# Designing a minibinder against a YCII-related protein

The target is a YCII-related domain-containing protein from Streptomyces.

Target sequence: MEFFCYHRDRAGSLPLREELGEAHWAYMDQYEAELIARGPTFAEDGETPSGSVHVVDLPDPAAARAFAFDEPNYQAGVYRDVLLRRWRNLLGRTMWDFPGGRTSGYLVLGLGAGPATDLEPPAARDELIAYGPLLSDDGEAWLGTAALVRSPDAEAARGF

Starting binder: MDEYELRVNLDLDEKIIKIDGLVFPIKRSEVDDDGIIIIYALGDGAIIYYDPKENTVTIIVPFRPNQ

Computed backbone of the complex, before any changes:
């Protein structure tokens, strides 16, 4: 079962986030085999961390909540918000099999769009690090789309 | 039949948009020619495209994959 997790940093939390860096990496090492994608999000300067994305394969929604909430940054109060949703990997690969570089990219969340009965990966698959629907915990309701994309800017990324 | 309805609360006086439990302080906003409200979040690099007619939101945040 796959899950999309987006932790959003609290204002002023960067020193604490940096202090906990090794604890965070050690925590994520326990999930190395389950991770599909990972990386920080950034403020508008493109350099200051503003959040963390983890896409993960876990047994059930309870395991996903444990993953997201037992995490050292979350426990220490680095994060202000968490989006955690069941998700499906339409690309069928991890980000380590992604053929593109690791420069300029975006998290793209599409929420509230009507259900997509034939959700297909876009034609620009070589720009997609991760792509798939956001689902209810039972997998029966379509809640939106989450993607990680290589793109030169936010406007181009919106087109996915 | 509506099985899912996105909850959006846009409060321009308090400069906050809430989207399904996520809270984004607003740095600035504008409206494009199609009536889409474009919101630049304070402090986290998020750009939010809110269509009130369709009740849809696209949230875009700078991201880099981590080894």
């Amino acid at each position: 079962m796959e899950f999309f997790c987006y932790h959003r940093d609290r204002a002023g939390s960067l020193p604490l986030r940096e202090e906990l860096g090794e604890a965070h990496w050690a925590y994520m090492d326990q999930y190395e085999a389950e991770l599909i994608a990972r990386g920080p999000t950034f403020a508008e300067d493109g350099e200051t961390p503003s959040g963390s994305v983890h896409v993960v394969d876990l047994p059930d929604p309870a395991a996903a909540r444990a993953f997201a909430f037992d995490e050292p940054n979350y426990q220490a109060g680095v994060y202000r918000d968490v989006l955690l949703r069941r998700w499906r990997n339409l690309l069928g690969r991890t980000m380590w099999d992604f053929p593109g570089g690791r420069t300029s990219g975006y998290l793209v969340l599409g929420l509230g769009a009507g259900p997509a009965t034939d959700l297909e990966p876009p034609a620009a698959r070589d720009e997609l690090i991760a792509y798939g629907p956001l689902l209810s915990d039972d997998g029966e309701a379509w809640l939106g789309t989450a993607a990680l994309v290589r793109s030169p800017d936010a406007e181009a990324a919106r087109g996915f | 039949m509506d099985e899912y309805e996105l909850r959006v609360n846009l409060d321009l006086d308090e400069k906050i948009i809430k989207i399904d439990g996520l809270v984004f302080p607003i740095k600035r906003s504008e409206v494009d020619d199609d009536g889409i409200i474009i919101i630049y979040a304070l402090g986290d690099g998020a750009i939010i495209y809110y269509d009130p007619k369709e009740n849809t939101v696209t949230i875009i945040v700078p991201f880099r994959p981590n080894q």

All structures here are computed, so every effect on binding is a prediction, not a measurement.

## Step 1: Tyr4Gln, Gly43Ala, Val57Leu, Ile59His

The binder's Tyr4 rests on the target's Leu143, and Gly43 hardly reaches the target. Val57 and Ile59 pair their backbones with the target's Leu111 and Leu109. Would these replacements be a predicted gain or loss for binding?

Neither one, so the parent sequence, meaning the best design so far, stays. Leu57 adds packing on the target's Leu111, and His59 on its Tyr6. The strand pairing survives, which may explain the tolerance.

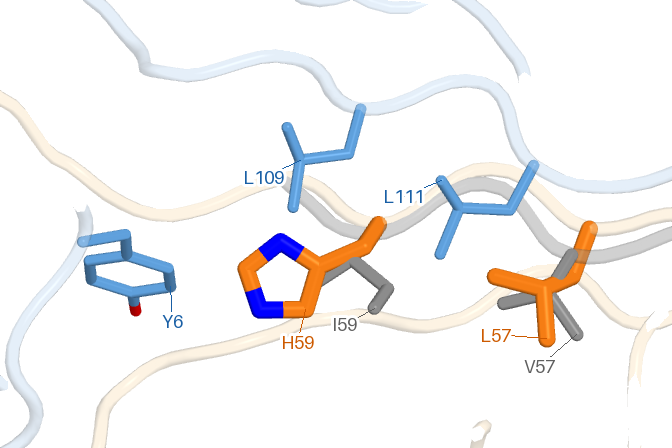
Ile59His and Val57Leu beside the target's Tyr6, Leu109 and Leu111, with old side chains gray, new ones orange and target residues blue. The close-ups each come from a single predicted structure, whose polar contacts are dashed; the text goes by what most predictions agree on, which may be fewer bonds.

## Step 2: Val57Gln, Thr58His, Val61Asp

All sit on that same binder strand. Thr58 only grazes the target, while Val61 pairs with the target's Leu107 and packs against it and Thr41. Would this variant lose grip in the model?

Yes, its predicted grip loosens drastically, and it is dropped. No reliable bound structure emerges. Burying a charged aspartate in valine's greasy site is a plausible cause, though the replacements are not tested separately.

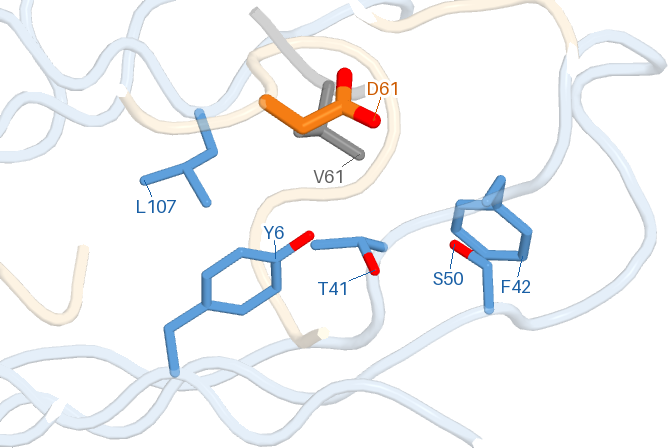
Val61Asp, laid onto the earlier design's pose, near the target's Thr41, Phe42 and Leu107.

## Step 3: Leu42Lys

The binder's Leu42 lies in a loop without lasting target contact. Would lysine leave the binder binding any differently from the parent sequence?

No, essentially no differently in the prediction, and leucine stays. Lysine finds no steady partner either, so its charge probably matters little.

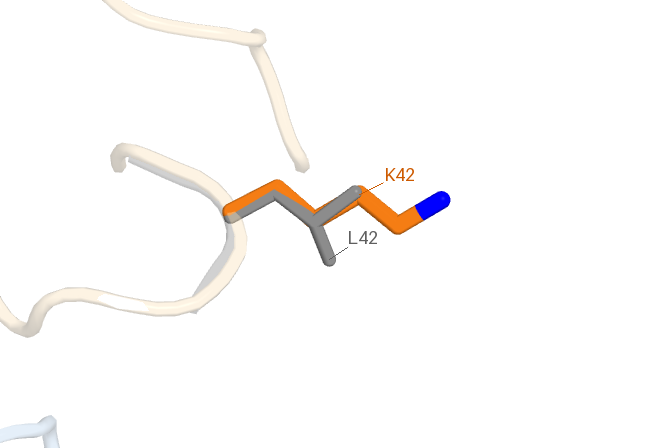
Leu42Lys, with no target residue close enough to draw.

## Step 4: Asn9Asp, Lys27Glu, Pro62Glu, Phe63Trp

The binder's Asn9 is off the interface, Lys27 forms a salt bridge with the target's Glu44, and Pro62 lies against its Phe42 and Tyr106. Phe63 occupies a target pocket that includes Val53, Leu107 and Leu148. Does this set leave predicted binding unchanged?

Yes, about unchanged, and none is kept. The salt bridge disappears, Glu62 preserves proline's contacts, and Trp63 reaches the target's Met95 and Ile129. Gains and losses may cancel, or each may be small.

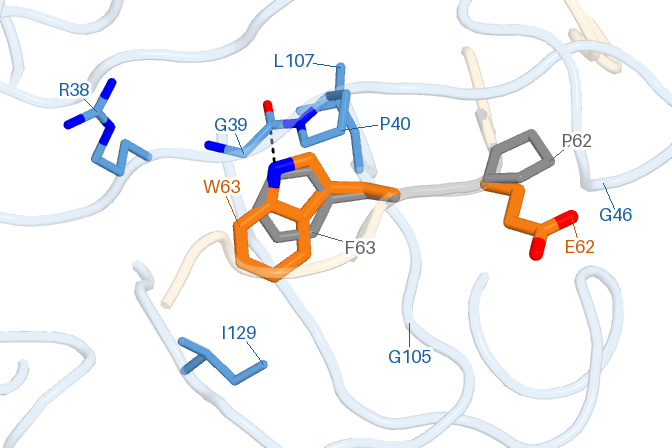
Phe63Trp and Pro62Glu with the target's Gly39, Gly46, Leu107 and Ile129.

## Step 5: Lys27Glu, Asn55His, Val57Thr, Phe63Arg

Alongside the salt-bridging Lys27, strand-pairing Val57 and pocket-filling Phe63, this step changes the binder's Asn55, which brushes the target's Gly112. Is the modelled result a gain or a loss?

A loss, so the parent sequence stands. Thr57 keeps its backbone bond, but Arg63 loses much of the pocket packing, including the target's Val53 and Leu107. Since step 4 tolerated Lys27Glu, a charge in this largely hydrophobic pocket is the likelier culprit.

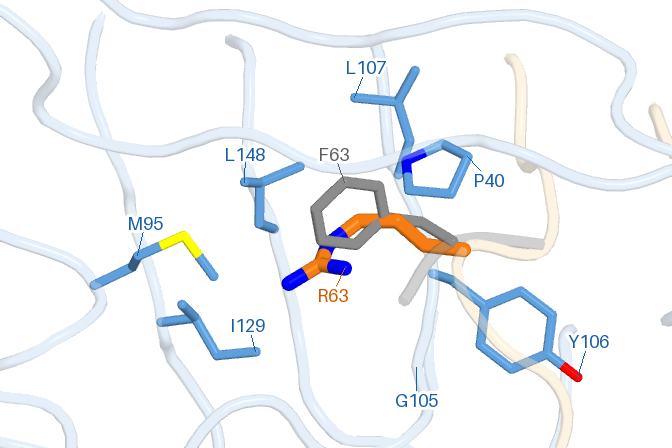
Phe63Arg among the target's Tyr106, Leu107 and Leu148.

## Step 6: Asp44Ser, Phe63Trp, Asn66Pro, Gln67Asn

The binder's Asp44 forms a salt bridge with the target's Arg8. Beyond the pocket residue Phe63, Asn66 touches the target's Trp25 and Arg38, and Gln67 hydrogen-bonds to its Arg102. Would the predicted grip loosen?

No, it stays about the same, and the variant is set aside. Ser44 gives up the salt bridge, Asn67 barely reaches the target, and Pro66 retains asparagine's packing. The lost polar contacts may be worth little, unless Trp63's broader packing compensates.

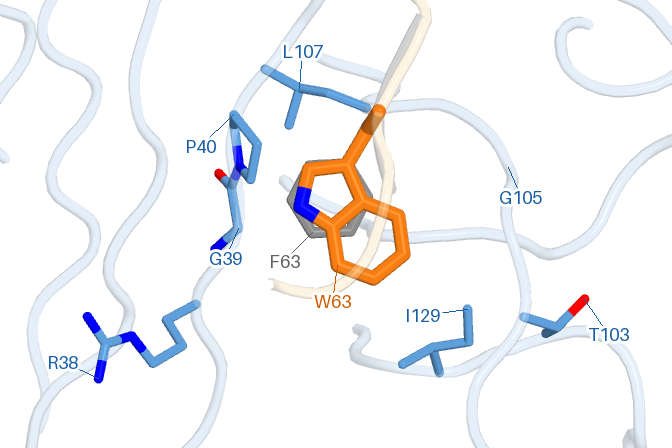
Phe63Trp near the target's Gly39, Leu107 and Ile129.

## Step 7: Pro62Glu, Asn66His, Gln67Asn

The binder's Pro62 and Asn66 make backbone bonds with the target's Phe42 and Arg38, while Gln67 meets its Arg102. Would the variant be expected to bind any differently?

Essentially no differently, so nothing carries forward. Glu62 and His66 keep those backbone bonds, while Asn67 loses contact. The last side chain therefore seems dispensable.

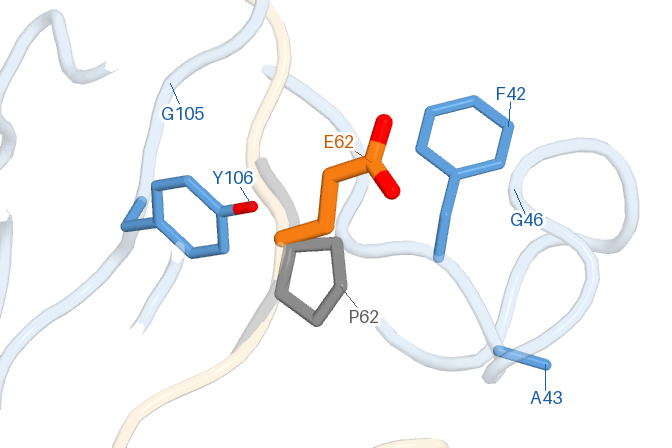
Pro62Glu beside the target's Phe42 and Tyr106.

## Step 8: Gly21Leu, Phe24Tyr, Pro62Tyr, Arg64Lys

The binder's Gly21 skims the target's Asp81, and Phe24 leans on its Arg8. Pro62 and Arg64 both pack on the target's Phe42, and Arg64 also bonds to the backbone of its Gly46. Is computed binding unchanged?

Yes, effectively, and the parent sequence remains. Tyr62 gains a hydrogen bond to the target's Ser104, Lys64 loses the one to Gly46, and Leu21 and Tyr24 add little. Extra contacts need not mean tighter predicted binding.

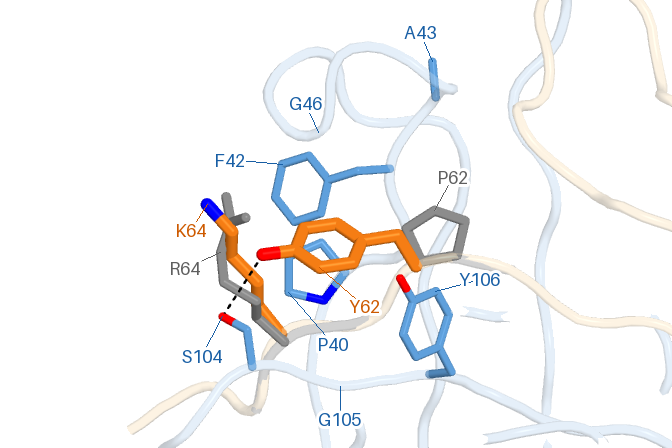
Pro62Tyr and Arg64Lys near the target's Phe42, Gly46 and Ser104.

## Step 9: Phe63Trp

Here only the binder's Phe63 changes, in its pocket against the target's Val53, Leu107 and Leu148. Would the larger ring be a predicted gain or loss?

Neither one, so phenylalanine stays. Tryptophan hydrogen-bonds to the backbone of the target's Gly39 and reaches Met95 and Ile129. However, the binder's Pro65 loses its contact with that Ile129, so the ring may partly be taking over a neighbor's job.

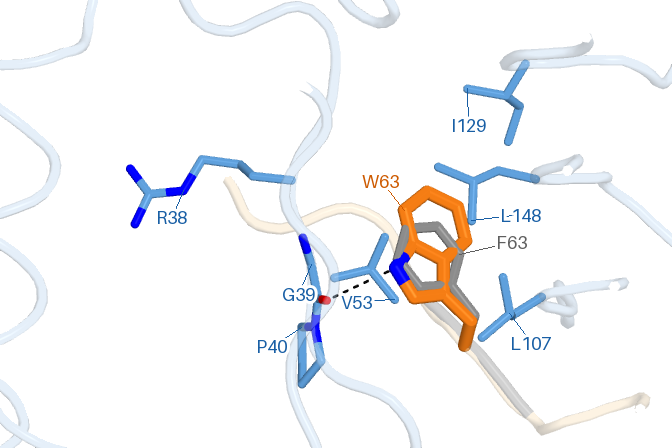
Phe63Trp with the target's Gly39, Val53, Ile129 and Leu148.

## Step 10: Asp20Glu, Leu22Met, Phe63Trp, Asn66His

The binder's Asp20 forms a salt bridge with the target's Arg85, and Leu22 packs on its Asp81 and Leu83. Phe63 fills the pocket, and Asn66 lies against the target's Trp25 and Arg38. Would this variant lose grip?

No, its predicted grip tightens, and it becomes the parent sequence. Glu20 keeps the salt bridge, while flexible Met22 extends its packing to the target's Tyr6 and Arg8. Trp63 again bonds to the target's Gly39, and His66 keeps asparagine's contacts. Neither helped in earlier steps, which points toward positions 20 and 22 or the combination.

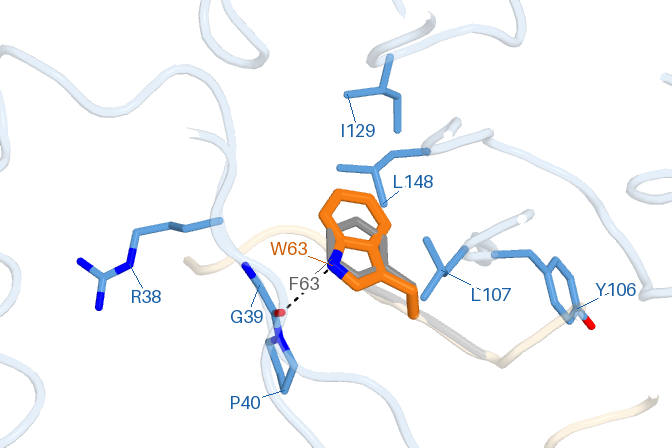
Phe63Trp among the target's Gly39, Pro40, Leu107 and Ile129.

## Step 11: Leu6Tyr, Phe24Met, Pro25Gly

The binder's Leu6 packs on the target's Leu111 and Gly112, Phe24 rests on its Arg8, and Pro25 now just grazes its Arg80. Would modelled binding differ from that of the parent sequence?

Yes, it is weaker, and the set is dropped. Met24 holds its contact, but Tyr6 and Gly25 lose theirs. The binder's Val23 also loses backbone bonds to the target's Arg80 and Asp81, perhaps because swapping rigid proline for glycine loosens this strand.

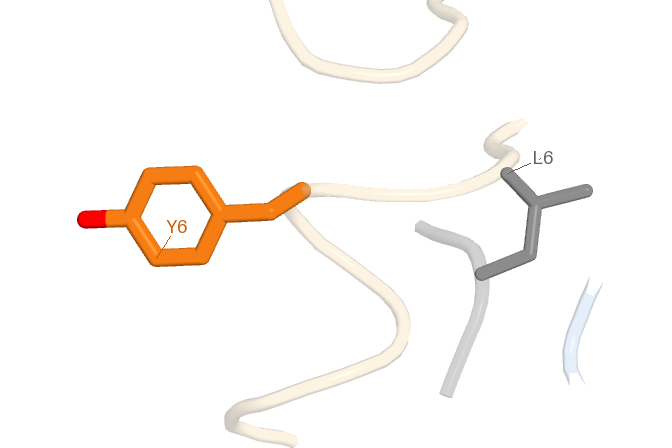
Leu6Tyr, with the old binder laid onto the new pose and no target residue close enough to draw.

## Step 12: Arg7Leu, Ile19Thr, Phe24Ile, Pro65Glu

The binder's Arg7 sits near the target's like-charged Arg85, and Ile19 brushes its Leu111. Phe24 packs on the target's Arg8, and Pro65 on its Met95 and Arg102. Do these replacements leave predicted binding unchanged?

Yes, roughly, so none is adopted. Leu7 removes the like-charge pairing, Ile24 keeps its contact, and Glu65 forms a salt bridge with the target's Arg150. Losses elsewhere, such as the binder's Met22 leaving the target's Leu83, may offset this.

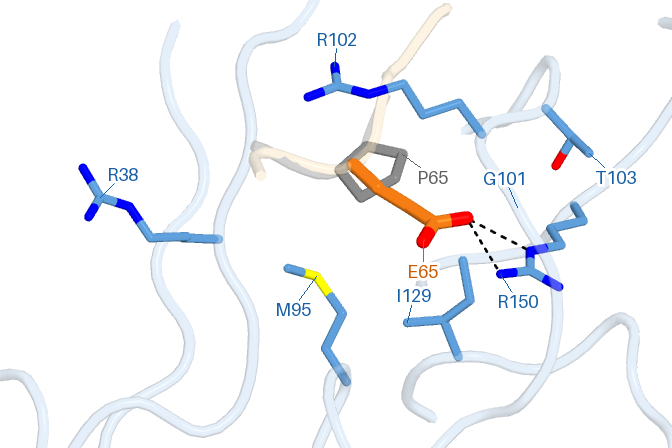
Pro65Glu near the target's Met95, Ile129 and Arg150.

## Step 13: Lys27Met, Ile59Tyr, Trp63Tyr

The binder's Lys27 pairs with the target's Glu44, Ile59 packs on its Leu109, and Trp63 fills the pocket. Would this set be a computed gain or loss?

A loss, and the parent sequence stays. Met27 cannot form the salt bridge, while Tyr59 adds a hydrogen bond to the target's Tyr6. Tyr63 no longer reaches the target's Met95 or Ile129, and its hydroxyl may suit the pocket poorly. The binder's Val23 again loses bonds, so the cause remains uncertain.

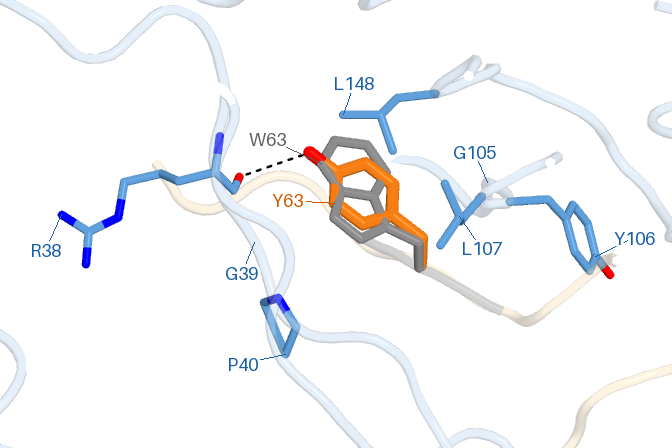
Trp63Tyr beside the target's Arg38, Gly39, Leu107 and Leu148.

## Step 14: Val23Tyr

The binder's Val23 uses its backbone to bond with the target's Arg8, Arg80 and Asp81. Would tyrosine loosen the predicted grip?

No, the grip stays about the same, and valine is retained. Tyr23 makes the same bonds and adds no packing, suggesting that the backbone does the work here.

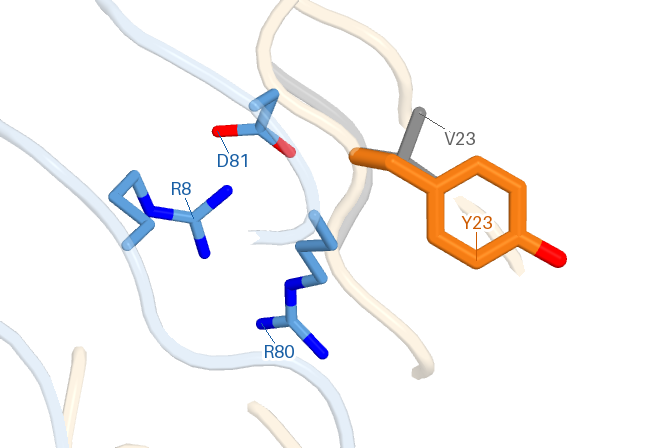
Val23Tyr with the target's Arg8, Arg80 and Asp81.

## Step 15: Ile19Tyr, Met22Arg, Arg64Gln

The binder's Ile19 barely meets the target's Leu111, Met22 spans its Tyr6, Arg8, Asp81 and Leu83, and Arg64 lies on its Phe42. Would the variant be expected to bind differently?

Yes, far more weakly, and it is discarded. Tyr19 gains packing on the target's Leu111, and Gln64 stays on Phe42. Arg22 loses the target's Tyr6 and Arg8 and brings positive charge close to its Arg85, while the binder's Val23 loses bonds. Repulsion and poorer packing at position 22 are the likeliest explanation.

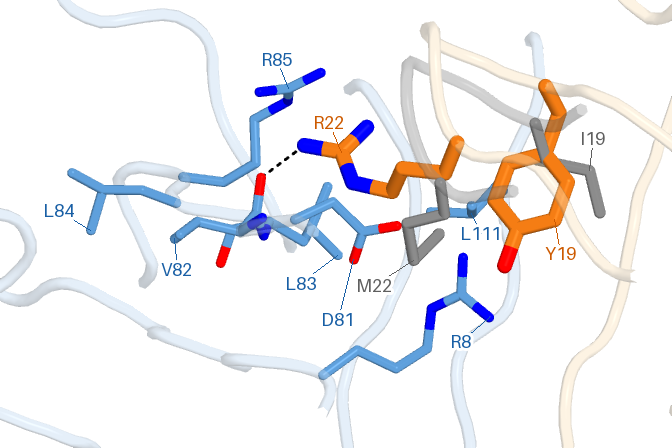
Met22Arg and Ile19Tyr near the target's Asp81, Leu83, Arg85 and Leu111.

## Step 16: Gly21Val, Asp44Ser, Tyr49Leu

The binder's Gly21 skims the target's Asp81, Asp44 forms a salt bridge with its Arg8, and Tyr49 packs on its Arg158. Does this set leave modelled binding unchanged?

No, predicted binding goes up, and all join the parent sequence. Val21 packs on the target's Leu83, Leu49 stays on Arg158, and Ser44 loses the salt bridge but keeps a backbone bond to the target's Ser50. Valine's new hydrophobic contact, which leucine did not achieve in step 8, may contribute, though no replacement is isolated.

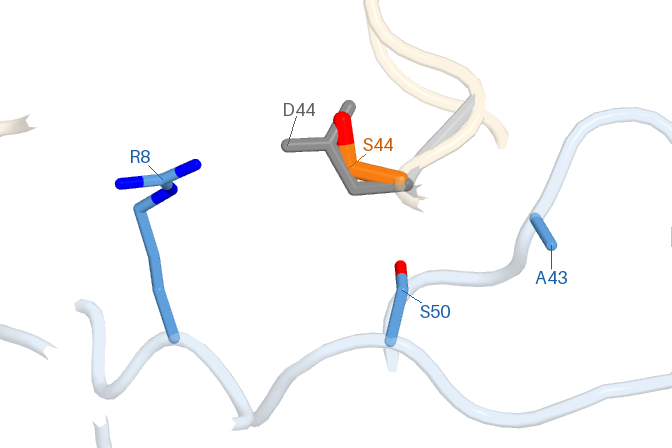
Asp44Ser near the target's Arg8, Ala43 and Ser50.

## Step 17: Tyr4Arg

In the current parent sequence, the binder's Tyr4 only brushes the target's Ala113. Would arginine be a predicted gain or loss?

A gain, and it is kept. Arg4 packs on the target's Ala141. Attraction to the target's nearby Asp138 might help, but no salt bridge appears, and the contacts alone do not explain the improvement.

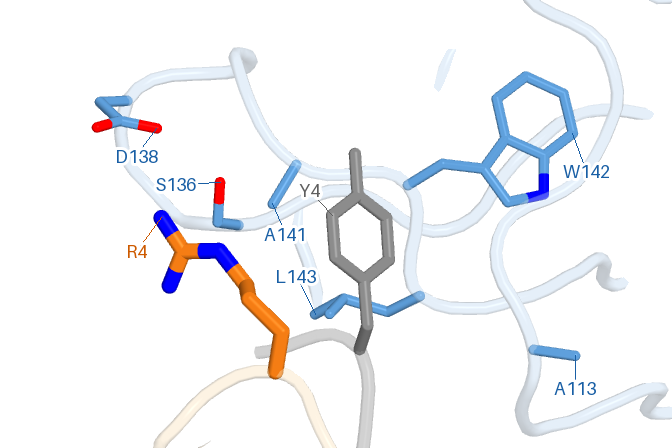
Tyr4Arg near the target's Ala113, Asp138, Ala141 and Leu143.

## What this target wants from a binder

The best design comes from step 17 and is predicted to bind far better than the start, with a confidently modelled interface. It carries Tyr4Arg, Asp20Glu, Gly21Val, Leu22Met, Asp44Ser, Tyr49Leu, Phe63Trp and Asn66His.

Final binder: MDERELRVNLDLDEKIIKIEVMVFPIKRSEVDDDGIIIIYALGSGAIILYDPKENTVTIIVPWRPHQ

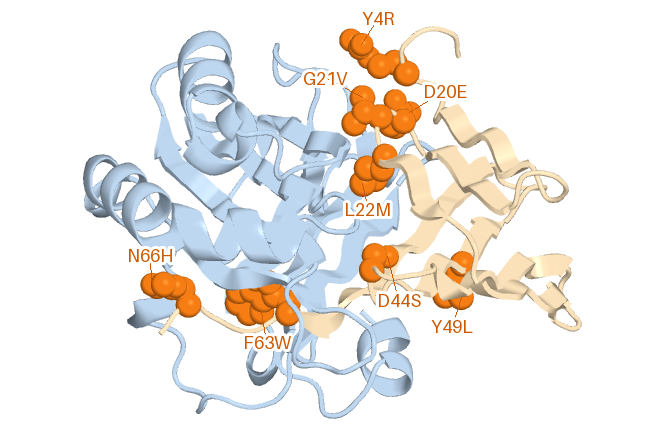
The final complex, with the target pale blue, the binder pale orange and side chains that differ from the start as orange spheres.

The predictions favor a binder strand, positions 57 to 63, that pairs with the target's Gly105 to Leu111. It works with valine at 61 and phenylalanine or tryptophan in the pocket at 63. Binder positions 62 and 66 accept varied side chains, as does 23, whose bonds come from its backbone.

At the patch around the target's Arg8, Leu83 and Arg85, the favored binder has an acidic residue at 20 and hydrophobic valine and methionine at 21 and 22. Arginine at 4 is the only replacement predicted to help on its own. The salt bridges from binder positions 27 and 44 appear optional.

The predictions argue against charge at binder positions 61 and 63, positive charge at 22, and changes that cost Leu6 its packing or unsettle the strand around Val23. These cautions are inferences, since each comes from replacements made together.